# Reshaping a minibinder at a tryptophan-bearing site

A tryptophan at the end of a helix marks the site considered here, on an RNA polymerase sigma factor 70 region 4 type 2 domain-containing protein from Planctomycetia. All structures and effects described below came from computation, and none from experiment.

Target sequence: MTPEMLANLISAHAAPLVLFARQWCALPDDVVQEAFVQLHLQQPPPDDPVAWLYRVVRNRAVSASRSDRRRRDRESRRAVDAGWFQPAPDGDRLDRIAAMDALQELPLPEREIIIAHLWGGLTFAQIGGLVDCSAATAFRRYQTALQQLRTRLGVSCPNSN

Starting minibinder, 94 residues: MEILEIFFYFQIYLTINLIDFAEEDDISDEEVQKLAEEAQKAFHKSVNEELEEKKDDDDDDDDDIIAAFYKAFKKSFRKIKNYFKKRREAAEKK

Co-folded model of the target and the binder:
């Protein structure tokens, strides 16, 4: 993989990958940085670098979250509800928070599909590979998640029965 | 973060309406899936085009980025509506 190709992938995908990793772990930047290092070293280079990055990031973020959870349980019984955007939106605005609150209310499996498709640009075949289901199942989960978001966001729809 | 939320809102709105139109026309789930993927790509492309057309020397604030999102949204929404209008017209000729 050329340095130019790697730089283009970082420029296009680092931010969506950080958002994705934040769904599991407290230090998503570290997880994403390590994934790009491993992509650079991968021989042979993966046929689909974006799907590969999402797989590696997901696996590492899930692993990191398990370690974080055990440490927090040992330190305190205090539950800290860390929303996936909470560190970023300190200035809590109602209109801004309403859209993020709706997303946070989704179960994590559906939330990751929304993020992977809408921001990551993954096809539903790629998402199926990521979460170990068929493309058709990934799409049906996506549709279900969108219906939940529609209700909370008040998004109008055409006349339907 | 406000920018990210607004971008996300437009994407959700576009996709929900596309799926609703497709359900009204009894389009197969496989075809709706492909249309959703194409719409996501088209919206991102349109956003990137609008942002590049707004090359200012100033450090533009969030309002210019939001205006680009809205213009891209209007283009994408119009394309979706026109697609289903043409599809219905073609079906009526048969």
């Amino acid at each position: 993989m050329t340095p130019e190709m790697l730089a283009n992938l970082i420029s296009a995908h680092a931010a969506p990958l950080v958002l994705f990793a934040r769904q599991w772990c407290a230090l998503p930047d570290d997880v994403v940085q390590e994934a790009f290092v491993q992509l650079h070293l991968q021989q042979p280079p993966p046929d689909d670098p974006v799907a590969w990055l999402y797989r590696v990031v997901r696996n590492r973020a899930v692993s990191a979250s398990r370690s974080d959870r055990r440490r927090r349980d040992r330190e305190s019984r205090r539950a800290v509800d860390a929303g996936w955007f909470q560190p970023a939106p300190d200035g809590d605005r109602l209109d801004r928070i309403a859209a993020m609150d709706a997303l946070q209310e989704l179960p994590l499996p559906e939330r990751e599909i929304i993020i992977a498709h809408l921001w990551g640009g993954l096809t539903f075949a790629q998402i199926g590979g990521l979460v170990d289901c068929s493309a058709a199942t990934a799409f049906r989960r996506y549709q279900t998640a969108l219906q939940q978001l529609r209700t909370r966001l008040g998004v109008s729809c055409p006349n339907s029965n | 973060m406000e920018i990210l939320e607004i971008f996300f809102y437009f994407q959700i709105y576009l996709t929900i309406n596309l799926i609703d139109f497709a359900e009204e026309d009894d389009i197969s789930d496989e075809e709706v899936q492909k249309l959703a993927e194409e719409a996501q790509k088209a919206f991102h492309k349109s956003v990137n085009e609008e942002l590049e057309e707004k090359k200012d020397d100033d450090d533009d604030d969030d309002d210019d980025i939001i205006a680009a999102f809205y213009k891209a949204f209007k283009k994408s929404f119009r394309k979706i509506k026109n697609y289903f209008k043409k599809r219905r017209e073609a079906a009526e000729k048969k």

The binder's first helix lay against that tryptophan, W119, and ran past the target's L118 and L146 toward R150. Its second helix met the target's F124 and F139. Each candidate was built from the best design so far, the incumbent, and compared with it.

## D20→Q, Q40→V and H44→L

The D20→Q, Q40→V and H44→L substitutions greatly reduced predicted affinity. On the binder's first helix, D20 had formed a salt bridge with the target's R150. On its second, Q40 and H44 had hydrogen-bonded to the target backbone around L118. Glutamine lacks the charge, and valine and leucine side chains cannot hydrogen-bond. These losses may have mattered, but the candidate could not be placed reliably on the target.

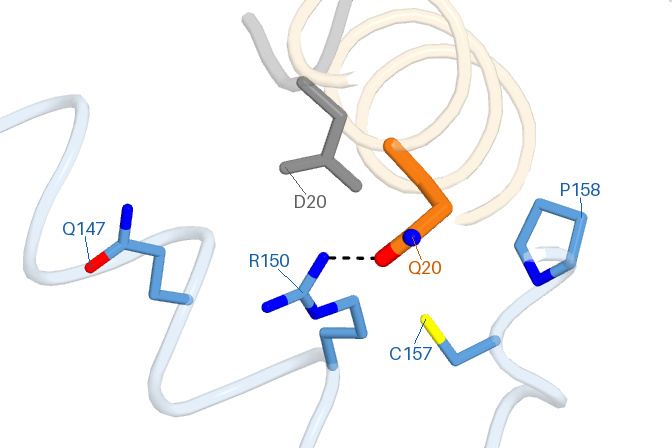
D20→Q near the target's Q147, R150 and C157, with the old side chain gray, the new one orange and target residues blue. These views use one predicted model apiece and draw its polar contacts as dashes; the text follows the consensus of the predictions, so the two can differ.

## E2→D and F8→H

With E2→D and F8→H, affinity was predicted to fall steeply. The binder's F8 had nestled among the target's M100, L103, I114, L118 and W119, nonpolar surroundings ill suited to histidine. The change at loop position 2 kept a negative charge near the target's D95. Position 8 was thus the likelier cause, although no dependable binding arrangement emerged.

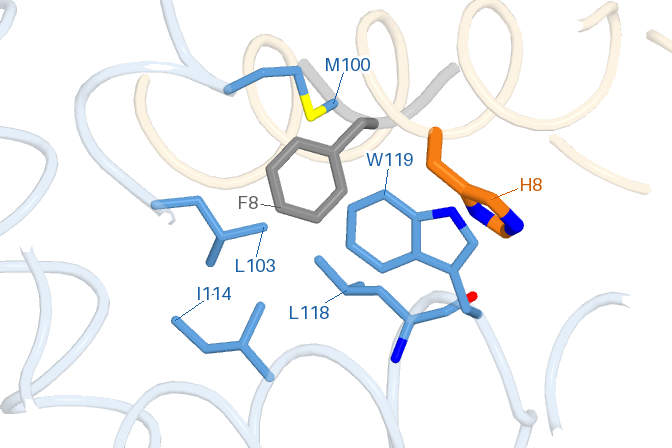
F8→H among the target's M100, L103, I114, L118 and W119.

## Q33→R and E37→R

Computationally, the binder carrying Q33→R and E37→R bound far less favorably than the incumbent. Both original second-helix residues had rested on the target's F124, and E37 had also hydrogen-bonded to its backbone. That exposed backbone probably favors a hydrogen-bond acceptor, whereas arginine is a bulky donor. Again, the candidate's position was too uncertain to read new contacts.

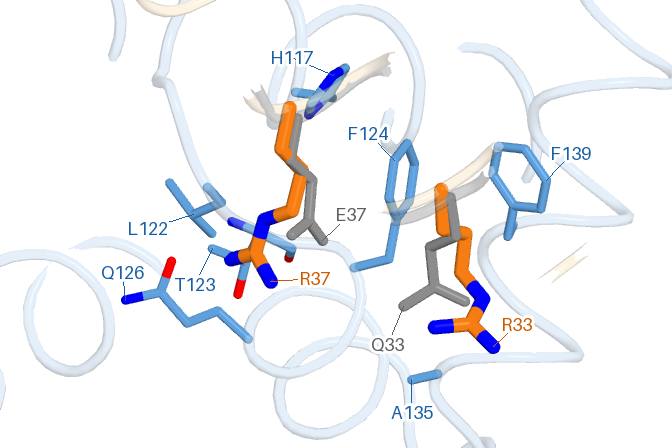
Q33→R and E37→R, laid onto the earlier design's pose, near the target's T123, F124 and F139.

## T15→G

Predicted binding after T15→G was better than the incumbent's. In the binder's first helix, T15 had pressed against the target's Y142 and L146. Glycine only grazed them, and the binder repositioned. Glycine usually destabilizes a helix, but removing the branched side chain may have let this one settle more comfortably. The candidate became the incumbent.

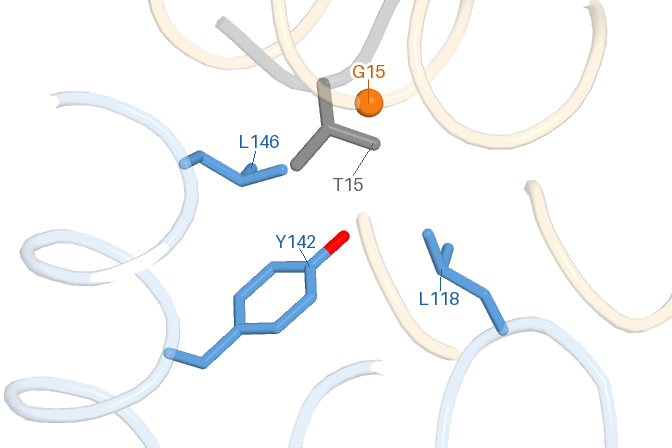
T15→G beside the target's L118, Y142 and L146.

## L4→E, F8→M and I19→N

Together, L4→E, F8→M and I19→N were predicted to improve binding. The binder moved again, and all three first-helix positions engaged the target. E4 leaned on W119, where L4 had by then lost steady contact. Flexible, nonpolar M8 kept the target's M100 and W119 while exchanging L103 for L118. N19 hydrogen-bonded to the target's Q143, which isoleucine had only brushed. No single change could be credited, and all were carried forward.

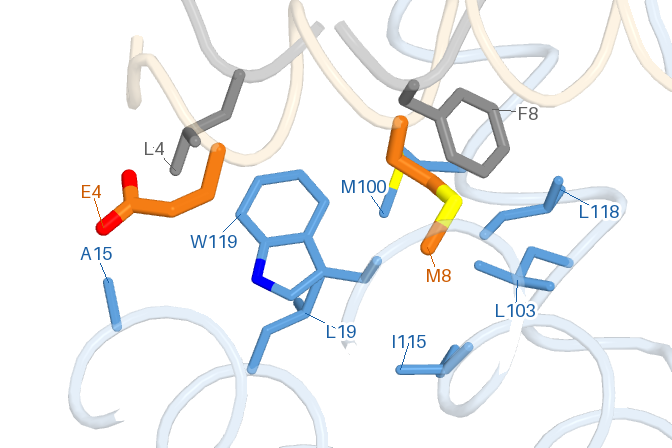
L4→E and F8→M near the target's M100, L103, L118 and W119.

## Q11→A and F77→Y

The Q11→A and F77→Y substitutions enhanced predicted affinity. The binder's Q11 had hydrogen-bonded to the backbone of the target's L118, and alanine kept only the packing. On the binder's third helix, F77 had skimmed the target's W84, while tyrosine found no steady partner. The binder's M8 also left the target's M100. These contacts did not explain the gain, though alanine's preference for helices may have helped. Both changes were kept.

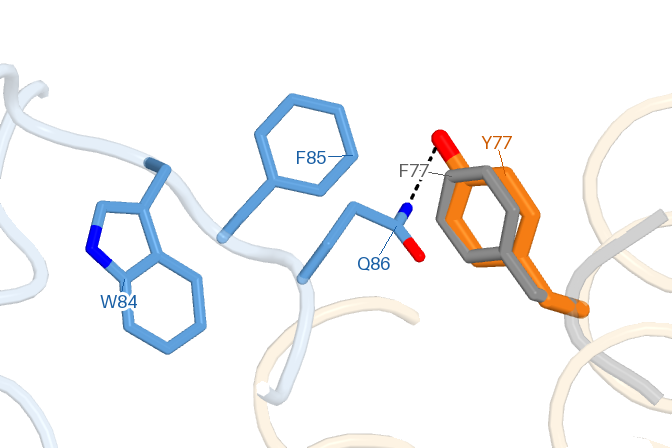
F77→Y near the target's W84, F85 and Q86.

## N17→E and A42→V

With N17→E and A42→V, affinity was expected to hold roughly steady. Neither binder position, on the first and second helices respectively, consistently touched the target before or after. Elsewhere, the binder gained a contact with the target's F124 and lost packing with L149 and R150. The incumbent stayed.

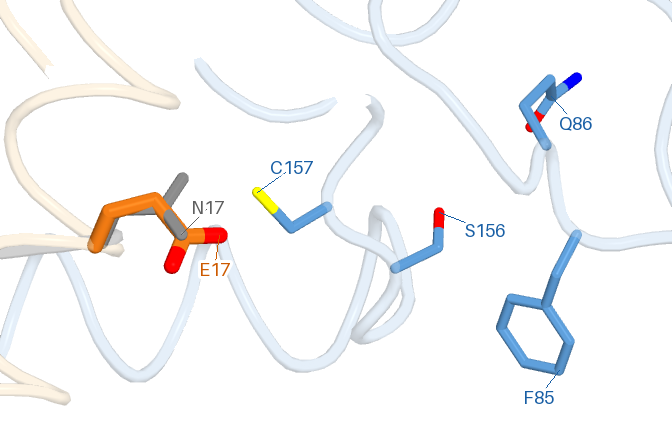
N17→E near the target's F85, Q86, S156 and C157.

## Y13→V, Q33→M and F73→M

In the model, the binder carrying Y13→V, Q33→M and F73→M bound less favorably than the incumbent. Its first-helix Y13 had reached the target's L153 and V155, which the shorter valine did not, and nearby packing with L149 and R150 also disappeared. M33 kept the target's F124 and F139 and added A135, while third-helix position 73 remained unengaged. Losing the tyrosine was a plausible cause, but was not tested alone.

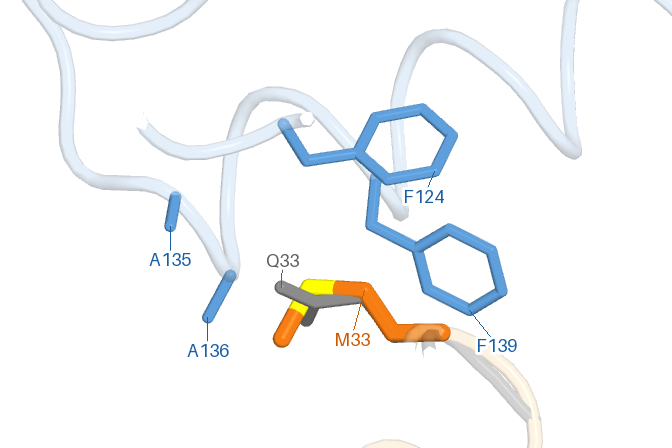
Q33→M beside the target's F124, A135, A136 and F139.

## E4→D, A36→R and Y70→R

Modelled binding after E4→D, A36→R and Y70→R was much worse than the incumbent's. The binder's E4 now had a salt bridge with the target's R22, which the shorter aspartate lost. Second-helix R36 put a large cation against the target's F124 and Y142, where alanine had made little contact. Third-helix Y70 had rested on the target's P89, whereas arginine approached the like-charged R93. Any of these could have contributed.

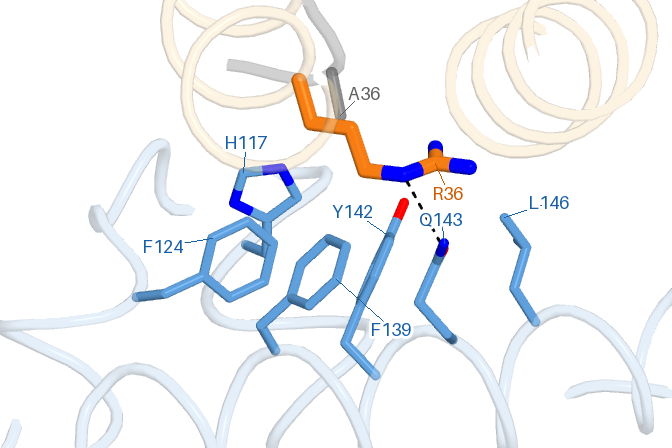
A36→R among the target's H117, F124, F139 and Y142.

## I16→E and Y77→V

I16→E and Y77→V were predicted to impair binding severely. The binder's first-helix I16 had fitted against the target's L146, L149 and R150. Glutamate formed a salt bridge with R150 but abandoned both leucines. The binder shifted, losing packing through I6, Y13 and D20. Since position 77 had no steady contact either way, the new ion pair was probably a poor trade for nonpolar packing.

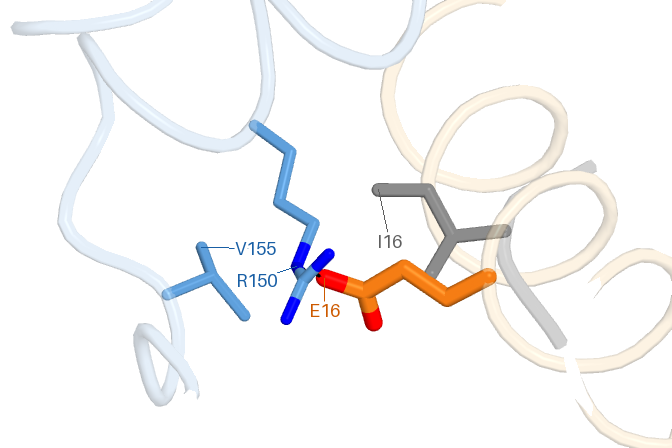
I16→E near the target's R150 and V155, with the old binder laid onto the new pose.

## L14→A and D62→E

The L14→A and D62→E substitutions raised predicted affinity. First-helix position 14 stayed clear of the target. On the binder's third helix, glutamate, one methylene longer than the unengaged aspartate, formed a salt bridge with the target's R96. The binder's M8 also gained the target's L19 and M100, and I16 gained F85, although Y13 left V155. The salt bridge offered a reasonable explanation, without being isolated. This candidate became the incumbent.

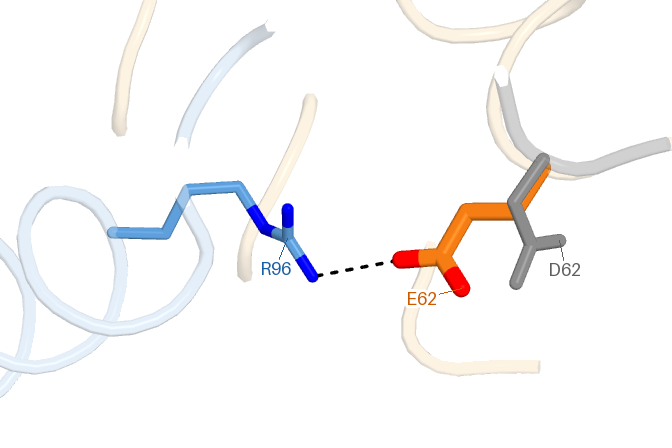
D62→E beside the target's R96.

## N17→E and V32→A

With N17→E and V32→A, affinity was expected to fall. The binder's N17 now lay against the target's F85 and hydrogen-bonded to its backbone. Glutamate lost both interactions, while second-helix A32 still touched the target's F139. N17→E had earlier been tolerated alongside A42→V, when it had no contact to break. Its cost may therefore have depended on context, though the smaller residue at 32 could share responsibility.

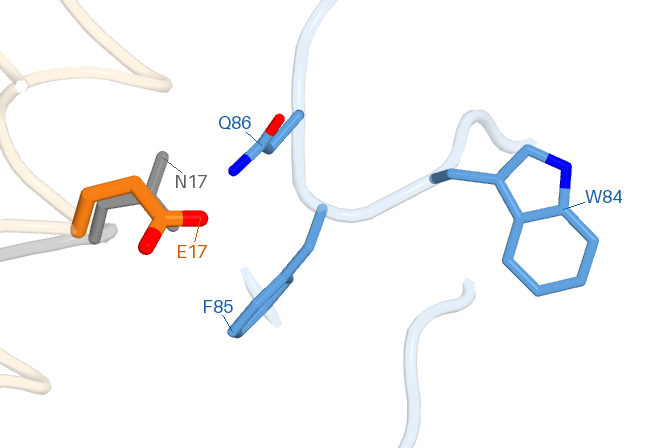
N17→E near the target's W84, F85 and Q86.

## D29→E and E37→D

Computationally, the binder carrying D29→E and E37→D bound less well than the incumbent. On its second helix, E29 gained packing with the target's F139 and a salt bridge with R140, where aspartate had hardly engaged. D37 preserved glutamate's contacts with the target's T123 and F124, including the backbone hydrogen bond. The contacts left the decline unexplained.

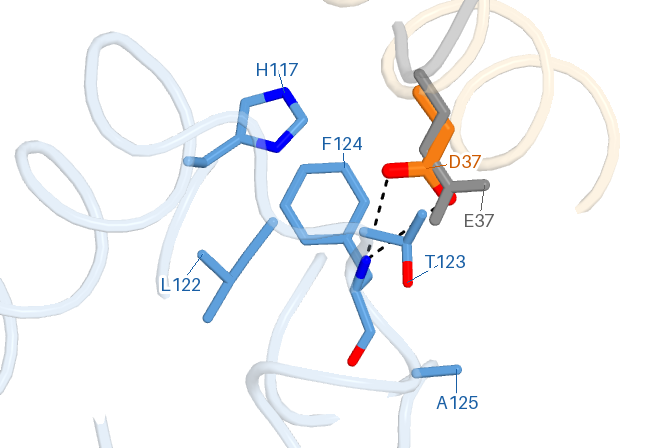
E37→D beside the target's H117, T123, F124 and A125.

## I6→T, V32→A and E37→D

Predicted binding after I6→T, V32→A and E37→D was far worse than the incumbent's. Each smaller residue kept its target partners: R96 for position 6, F139 for 32, and T123 and F124 for 37. However, the binder's E5 lost its salt bridge with the target's R96, and Y9 let go of the target's P87 and A88. Trimming three interface side chains may have loosened the overall fit.

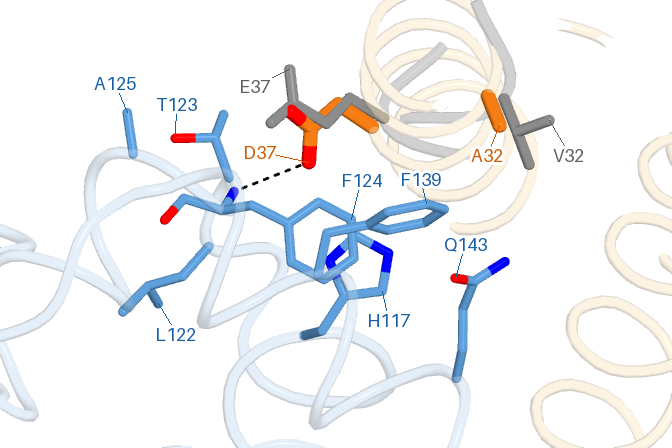
V32→A and E37→D near the target's T123, F124 and F139.

## Q33→L

Q33→L was predicted to weaken binding. Leucine met the target's F124 and F139, as glutamine had. Farther away, the binder's E5 lost its salt bridge with the target's R96, and I16 and N17 lost packing with F85. Candidates with arginine or methionine at 33 had also fared worse, albeit with other changes, suggesting that glutamine's particular shape and polarity suited this spot.

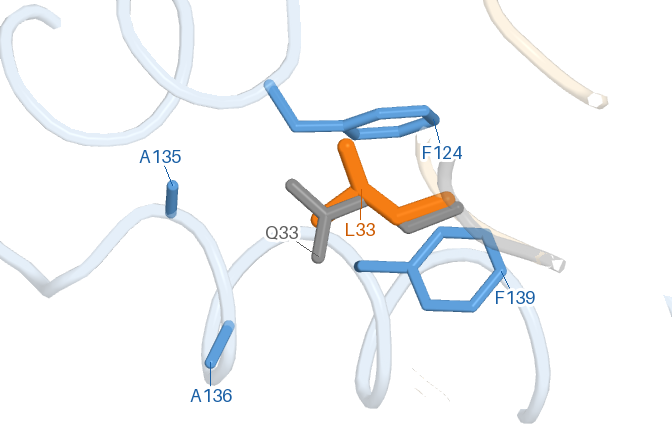
Q33→L beside the target's F124, A135, A136 and F139.

## The resulting design

The best design overall carried L4→E, F8→M, Q11→A, L14→A, T15→G, I19→N, D62→E and F77→Y. It was predicted to bind far better than the starting design, with a confidently modelled interface.

Final sequence: MEIEEIFMYFAIYAGINLNDFAEEDDISDEEVQKLAEEAQKAFHKSVNEELEEKKDDDDDDEDDIIAAFYKAFKKSYRKIKNYFKKRREAAEKK

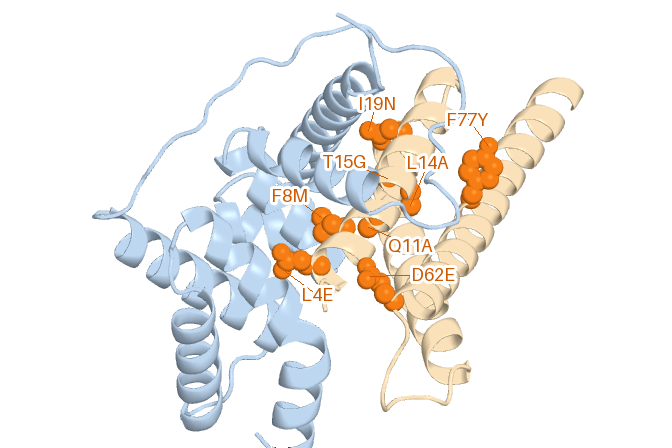
The final complex, with the target pale blue, the binder pale orange and side chains that differ from the start shown as orange spheres.

## What the target wants

The predictions favored a nonpolar core along the binder's first helix: M8 against the target's M100, L118 and W119, and I16 against L146, L149 and R150. Between them, small residues were favored, namely glycine at 15 and, less certainly, alanine at 11. The binder's aromatic Y9 and Y13, with the amide of N17, held the target's loop from F85 to A88.

Acidic residues flanked this core. The binder's E4 paired with the target's R22, E5 and E62 with R96, and D20 with R150. On the binder's second helix, the predictions favored keeping V32, Q33 and E37 against the target's F124 and F139, and polar Q40 and H44 against the backbone of L118 and W119.

The changes to avoid, mostly inferred from combinations, were polar or charged residues at binder positions 8 and 16, arginine facing the target's F124 or R93, and shorter side chains at 4, 6, 13, 32 and 37. Leucine at 33 was disfavored even on its own. Extra salt bridges did not guarantee better predicted binding, least of all where one replaced nonpolar packing.